Side-chain changes in a nanobody against a DUF59 domain

A glutamate on one of the target's strands offered its backbone for hydrogen bonding to the nanobody's CDR3 loop. The target was a DUF59 domain-containing protein from Thermoprotei, and the site lay mostly on its strands. All structures and binding effects described here came from computation, not experiment.

Target: MASLINEAIELYNRFRAPEAKAKLVKIERDKVYVLFEGTFCETCGINDWVEDFKYVLEDLNAKAELEGILEPADGSEHVRIGIFKIKS

Starting nanobody: QVQLQESGGGLVQAGGSLRLSCAASRSIENVFTENWYRQPPGMQRELVATINDNGNADYADSVKGRFTISRDRARNTVYLQMNSLKPEDTGVYYCNALEVDDDGEKFTSYWGQGTQVTVSS

Co-folded model of the target and the binder:
């Protein structure tokens, strides 16, 4: 699990930084929490940048669902945490 | 609201060691991760070390093998042991904690005020 997630993060960052950069927060059983930070695209929703991580996982032959997005309490538009469930 | 306070910075010669402490004003019950960042002169803040809620740690490549993050839950304190220091390690070091609220919908990021580390050649 961890090596798959680290590879996905590296791929995400290679092709999305500096507009969005991913960092692993934690893995809890089949759930993965990833922090996304950036200016994001002005014409794209922030949530689309978070969901792109699911598609990076699919490119690595993993099945994943985006279960939710945590928002910062201060209302910032520069950071999100995505919650991904990895299916076996 | 949690307040984080760093201490332990200072001037040290290359090859030396420092131990940074980050004390929290109370326990953080829903913490995801606790982190150390640094800001070198004239550069952006960068992640140095992470420790998650189950105790697993990760490090930037530039400090791997030289720095160790650890946590003392009884003292609400996170440490960064910095060995074999280099002039490139000079910067302001900030501690950071991420906490999720009770309903799991929002998170809060707490930052300390920073402590200066200067490594002379």
């Amino acid at each position: 699990m961890a090596s798959l997630i680290n590879e996905a993060i590296e791929l995400y960052n290679r092709f999305r930084a500096p507009e969005a950069k991913a960092k692993l927060v934690k893995i809890e059983r089949d759930k993965v929490y990833v922090l996304f930070e950036g200016t994001f695209c002005e014409t794209c929703g922030i949530n689309d940048w978070v969901e792109d991580f699911k598609y990076v996982l699919e490119d690595l032959n993993a099945k994943a669902e985006l279960e939710g997005i945590l928002e910062p309490a201060d209302g910032s538009e520069h950071v999100r945490i995505g919650i991904f469930k990895i299916k076996s | 609201q949690v307040q984080l306070q760093e201490s332990g910075g200072g001037l040290v010669q290359a090859g030396g060691s420092l131990r940074l402490s980050c004390a929290a004003s109370r326990s953080i019950e829903n913490v995801f991760t606790e982190n150390w960042y640094r800001q070198p002169p004239g550069m952006q803040r960068e992640l140095v070390a992470t420790i998650n809620d189950n105790g697993n740690a990760d490090y930037a490549d530039s400090v791997k093998g030289r720095f160790t993050i650890s946590r003392d839950r009884a003292r609400n304190t996170v440490y960064l042991q910095m060995n074999s220091l280099k002039p490139e390690d000079t910067g302001v070091y900030y501690c950071n904690a991420l906490e999720v609220d009770d309903d799991g919908e929002k998170f809060t990021s707490y930052w300390g005020q920073g402590t200066q580390v200067t490594v002379s050649s």

Residues were numbered sequentially along each chain, without an antibody scheme. Initially, binder E105 and F107 paired backbone to backbone with that glutamate, target E71. F107 also bonded to the backbone of target A73 and packed against L70, E71, P72, V79, R80 and I81. Binder F32 lay against target V25, K26, Y33, L70 and I81, and binder D53 formed a salt bridge with K26. Each variant was made from, and compared with, the best design so far.

1. K106R, in CDR3, left predicted binding about unchanged and was not kept. The lysine had rested against target A73. Arginine preserved the charge, but the variant could not be placed reliably, so its contacts were unknown.

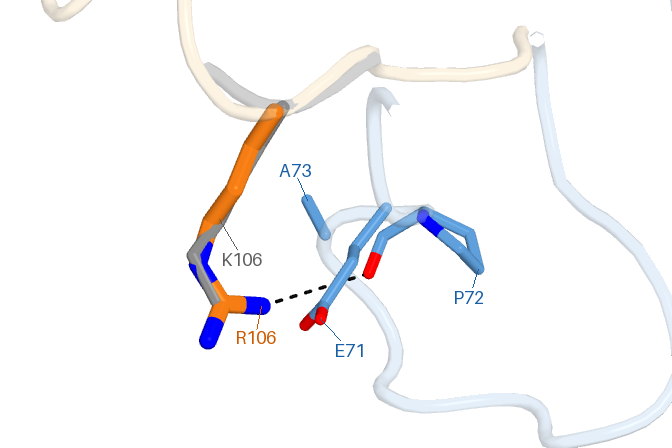
K106R near target E71, P72 and A73, with the old side chain gray, the new one orange and target residues blue. Dashes in these pictures mark polar contacts in a single prediction; the discussion ignores those that don't recur across predictions.

2. S109Q, in CDR3, ranked better and was carried forward. Serine had made no steady contact, whereas the longer glutamine grazed target L35 and V79, and binder L98 gained packing against target I81. Fuller coverage of this hydrophobic surface may have helped.

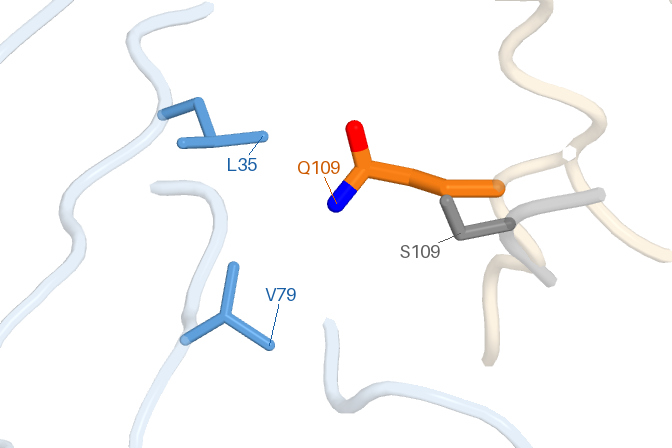
S109Q beside target L35 and V79.

3. F32L, in CDR1, was predicted to be harmless but was not adopted. Leucine kept the ring's contacts with target K26 and Y33 and added V25, suggesting that an aromatic group was unnecessary here. Elsewhere, binder N52 reached target K26, while binder L98 left target I81.

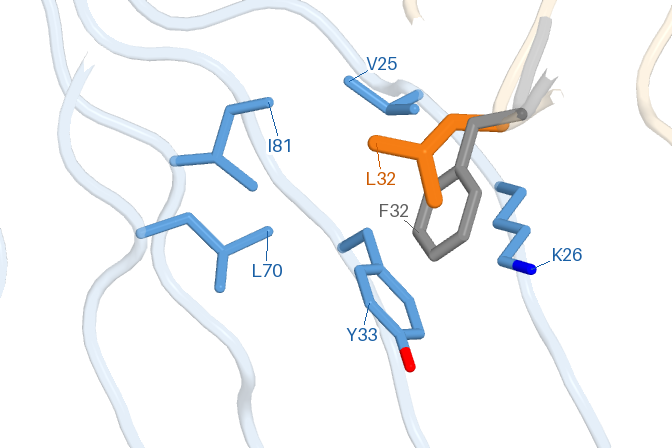
F32L with target V25, K26, Y33, L70 and I81.

4. With T33S, L98I, G104Y and F107L together, predicted binding was greatly reduced. Binder T33 and L98 had both touched target V25, G104 had skimmed L70, and F107 had filled the patch from L70 to I81. No dependable pose emerged, and no single change could be blamed.

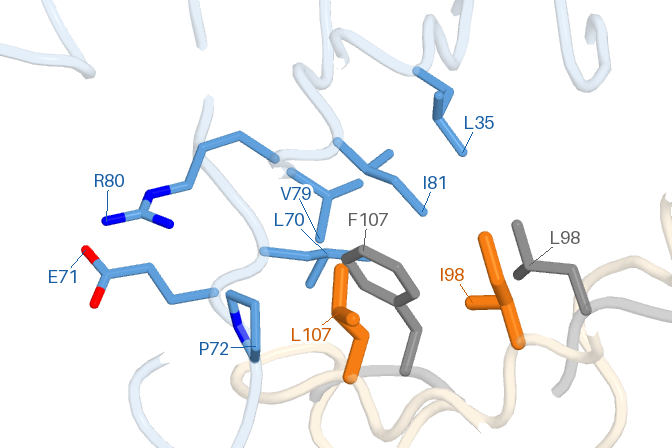
F107L and L98I among target L35, L70, V79 and I81.

5. The variant combining F32L, T33H, N52R and F107E ranked far worse and had no reliable pose. Glutamate would have put a charge on the largely nonpolar surface that binder F107 had covered, and arginine another near target K26. Either was a plausible cost, but neither was isolated.

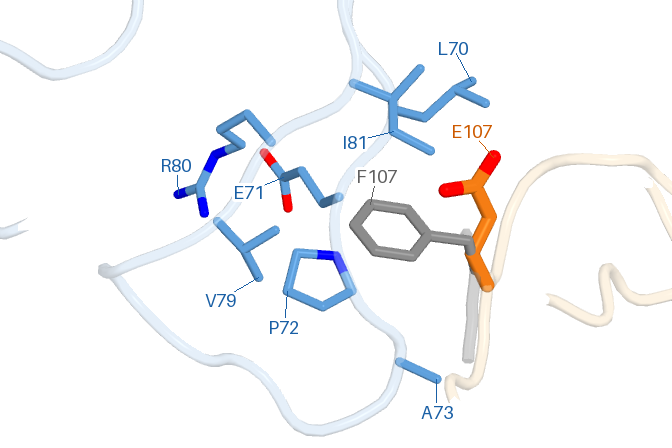
F107E laid onto the earlier design's pose, with target L70, E71, V79 and I81.

6. N52E, L98K, E105W and F107I made the nanobody much less likely to bind, by the model. Its position on the target became uncertain. Among the possible causes, a charged lysine replaced the leucine that had lain against target V25 and I81, and position 107 lost its broad ring.

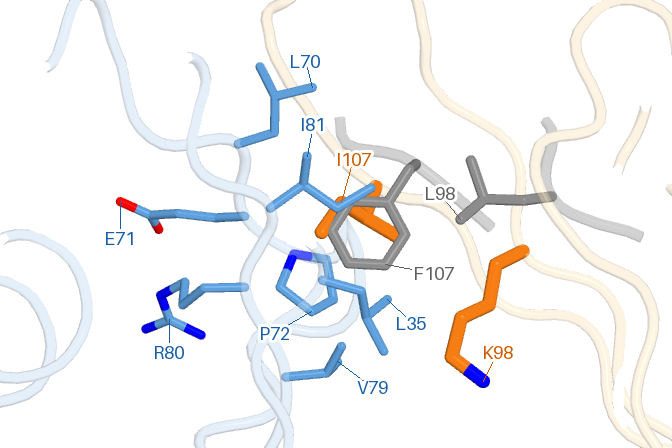
F107I and L98K among target L35, L70, V79 and I81.

7. K106R, now on the design carrying Q109, ranked about level and was not retained. Lysine had formed a salt bridge with target E71 and touched A73, while arginine simply packed against both. The salt bridge apparently mattered little.

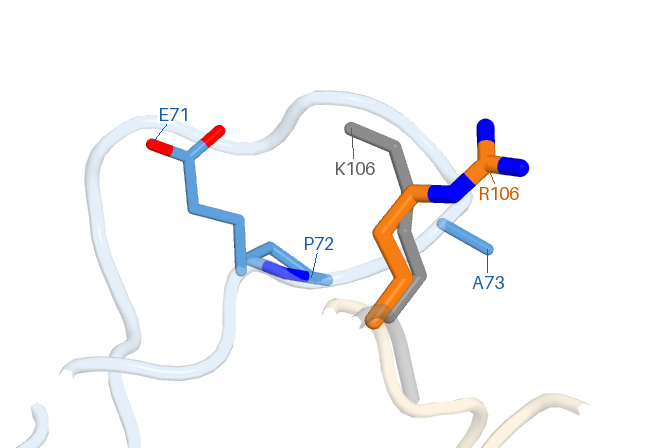
K106R beside target E71, P72 and A73.

8. F32L, N52D, E99Q and K106R together improved predicted binding, and all were carried forward. Binder L32 packed against target V25 and Y33, and R106 against E71 and A73. In CDR2, D52 met target K26, which asparagine had not steadily touched, adding a negative charge beside that lysine. Position 99 stayed clear of the target. Since F32L and K106R had each been neutral alone, N52D was a plausible contributor, though never tested separately.

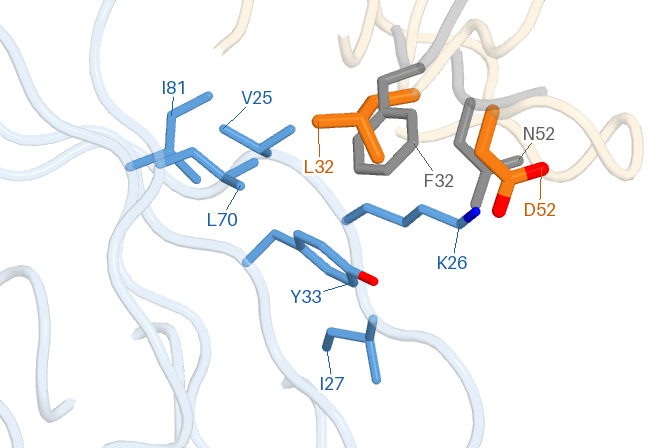
F32L and N52D with target V25, K26, I27 and Y33.

9. The set L32I, D53N, D101G and R106P was predicted to be very harmful, and no trustworthy pose remained. D53N removed the charge behind the salt bridge to target K26. Glycine and proline may also have altered the CDR3 backbone near target E71 and A73.

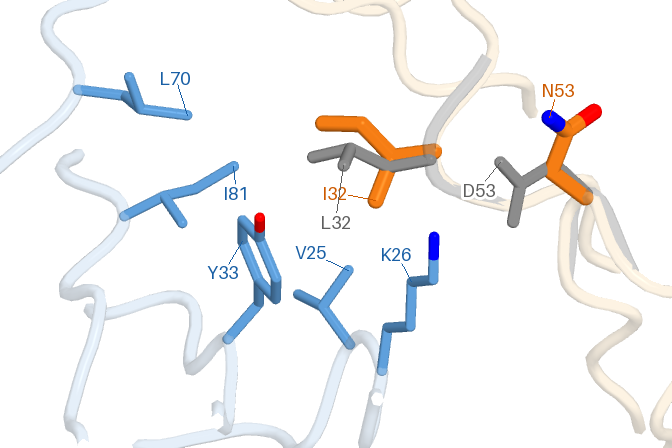
L32I and D53N laid onto the earlier design's pose, with target V25, K26 and Y33.

10. F107H alone ranked far worse. Histidine kept all of phenylalanine's packing partners and backbone bonds, and even added a hydrogen bond to the backbone of target L70. The contacts therefore did not explain the loss. Burying a smaller, polar ring against target L70, V79 and I81 may have cost more than the new bond returned.

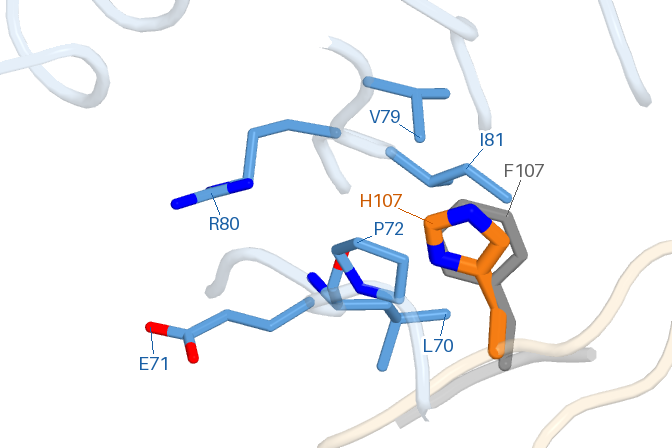
F107H among target L70, E71, P72, V79, R80 and I81.

11. After L98F, in CDR3, predicted binding was reduced. Leucine had packed against target V25 and L35, whereas phenylalanine held L35 but exchanged V25 for I81. Both side chains were hydrophobic, so shape probably made the difference.

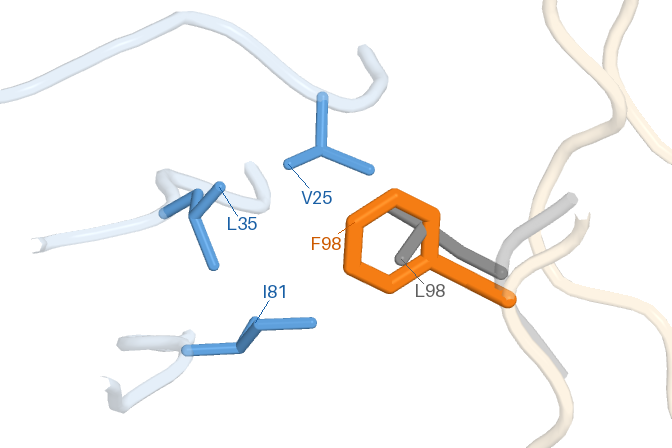
L98F with target V25, L35 and I81.

12. A variant with T50N, D101L, R106L and F107L ranked much worse. Binder L107 no longer reached target L70, V79 or R80 and lost the backbone bond to E71, while L106 only brushed A73. The nanobody shifted, giving up contacts from L32, T33 and D52. A new salt bridge from binder D58 to target K21 evidently did not compensate.

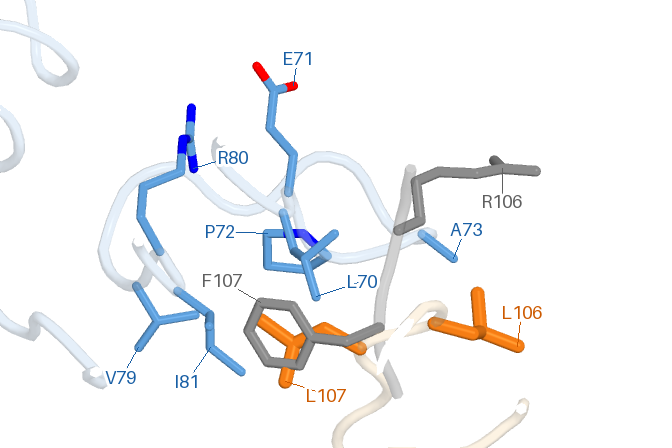
F107L and R106L with target L70, E71, P72 and A73.

13. T33V, L98F, R106M and F107Y were jointly predicted to be harmful. Binder Y107 kept the backbone bonds but lost target V79 and R80, F98 packed only against I81, and V33 scarcely met V25. M106 preserved the arginine's contacts. L98F had already ranked worse alone and may have accounted for some of the decline.

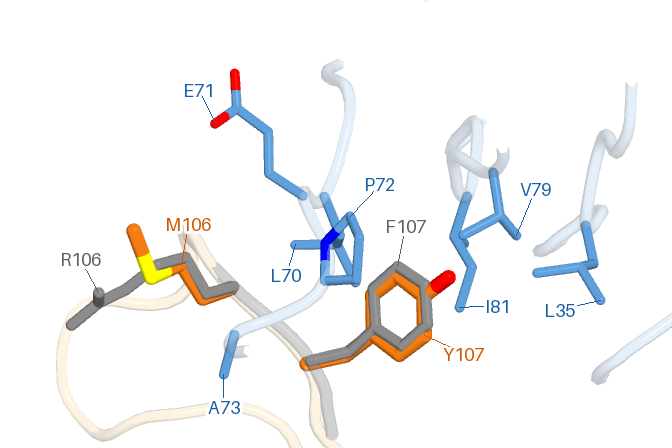
F107Y and R106M with target L70, E71, A73 and V79.

14. T33S, in CDR1, greatly improved predicted binding and was carried forward. Serine packed against target V25 as threonine had, and binder D58 gained contact with target L24. Removing a methyl group may have let the nanobody settle more comfortably, although the contacts hardly explained so large an effect. The same change had been part of variant 4, where its companions presumably masked any benefit.

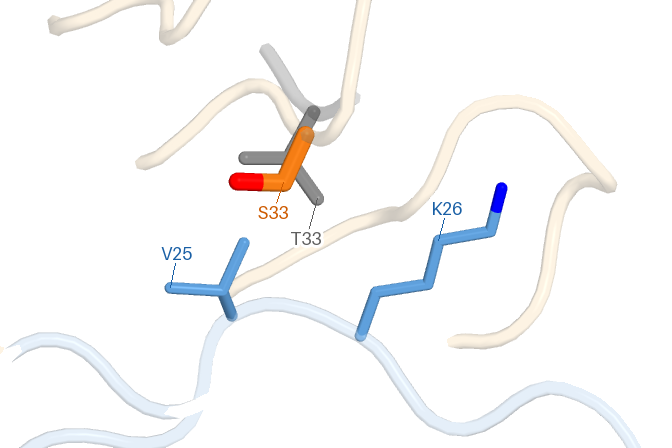
T33S beside target V25 and K26.

15. With D52S, V100P, F107I and T108R, the model rated binding far less likely. Binder I107 kept the backbone bonds but missed target V79 and R80, and S52 lay against V25 instead of K26. Binder P100 and R108 made no steady contact. The pose moved, separating binder S33 from target V25, and the causes could not be untangled.

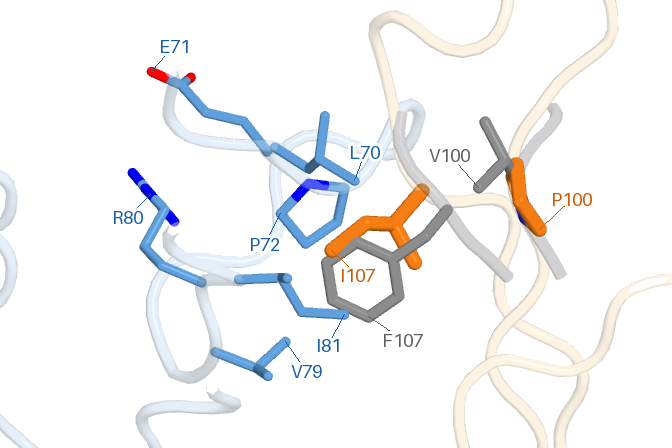
F107I and V100P with target L70, E71, V79 and R80.

16. S33A, V100I, G104E and F107Y together ranked far worse. Binder I100 packed more fully against target L70, but A33 only grazed V25, and Y107 again lost V79 and R80. Binder Y37, D58 and L98 also lost contacts, suggesting a generally looser fit.

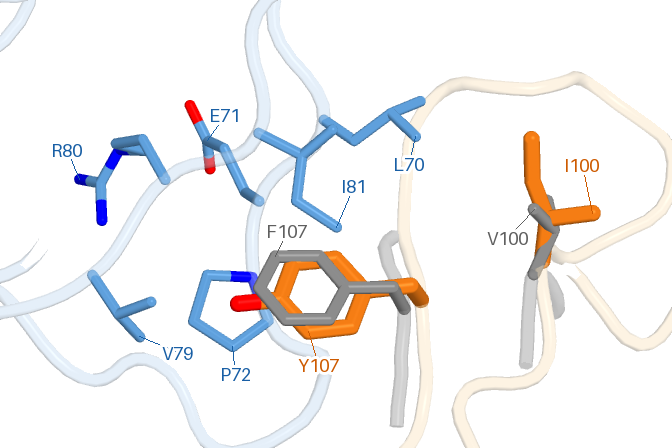
F107Y and V100I with target L70, V79, R80 and I81.

17. S33Y sharply reduced predicted binding. Serine had sat against target V25, and with tyrosine no credible pose was found. The position probably lacked room for a large ring, consistent with the gain from trimming threonine.

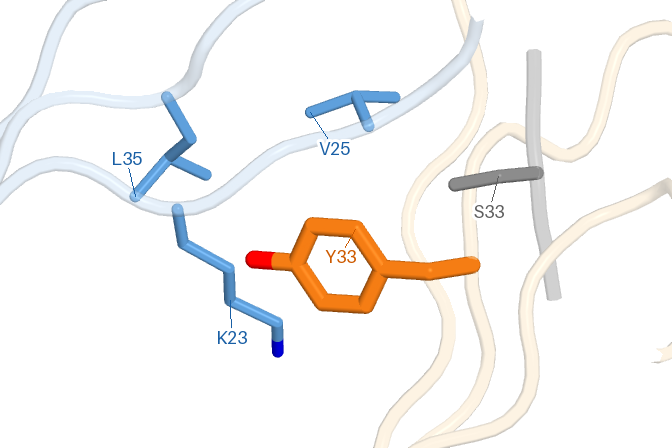
S33Y near target K23, V25 and L35.

18. L98S was predicted to be very harmful. Serine made no steady contact where leucine had covered target V25 and L35. Binder Y37, D58 and R106 also lost their contacts with target K23, L24 and E71, respectively, so the leucine seemed to brace the wider interface.

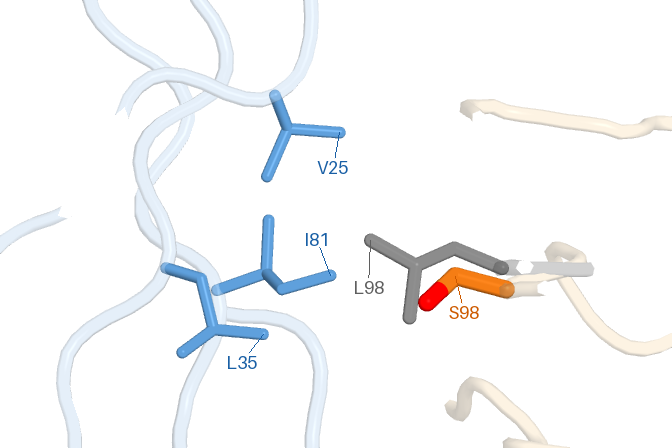
L98S with target V25, L35 and I81.

19. The combination of S33L, D52Q, L98Y and F107Y ranked far worse and could not be placed with confidence. It enlarged two side chains that had faced target V25, removed a negative charge beside K26 and added a hydroxyl to the ring at 107. Crowding was a plausible cause, but no change was isolated.

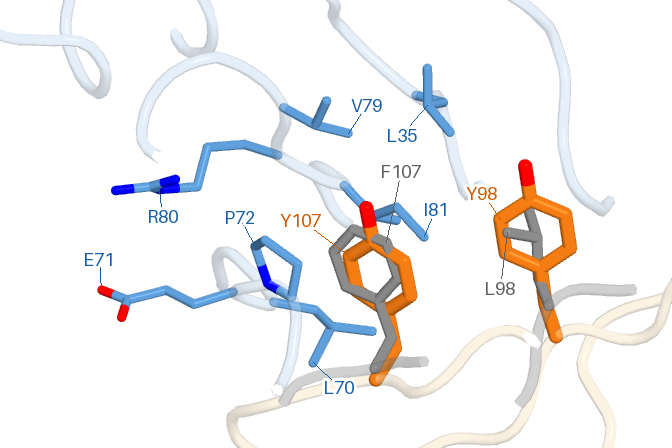
F107Y and L98Y among target L35, L70, V79 and I81.

The best design overall was variant 14, which carried F32L, T33S, N52D, E99Q, K106R and S109Q. It ranked far better than the starting nanobody, and its interface was predicted with confidence.

Final nanobody: QVQLQESGGGLVQAGGSLRLSCAASRSIENVLSENWYRQPPGMQRELVATIDDNGNADYADSVKGRFTISRDRARNTVYLQMNSLKPEDTGVYYCNALQVDDDGERFTQYWGQGTQVTVSS

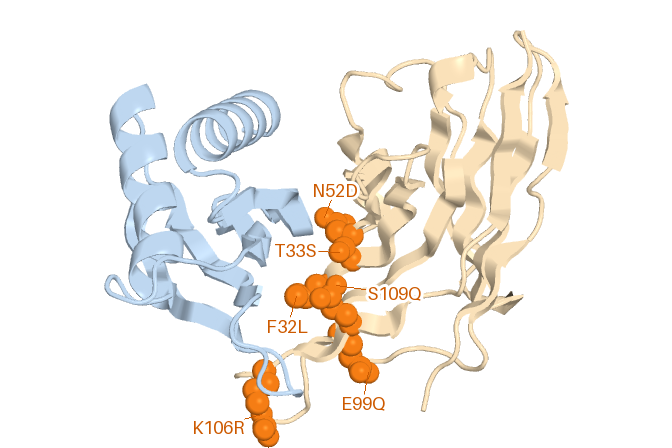
The final complex, with the target pale blue, the binder pale orange and side chains that differ from the start as orange spheres.

The predictions favored a binder that paired its CDR3 backbone with target E71 and A73 and set phenylalanine at 107 against L70, P72, V79, R80 and I81. They favored leucine at 98, covering target V25 and L35, a small serine at 33 against V25, and glutamine over serine at 109. Aspartates at 52 and 53 suited target K26, although neither was tested alone. Binder Y37 against target K23, and D58 against L24 with a hydrogen bond to N6, completed the modelled interface. Position 32 accepted leucine or phenylalanine, and 106 lysine or arginine. The changes to avoid, by the model, were bulk at 33, a ring or a small polar side chain at 98, and histidine at 107. Every other replacement of F107, tried only alongside further changes, also ranked worse.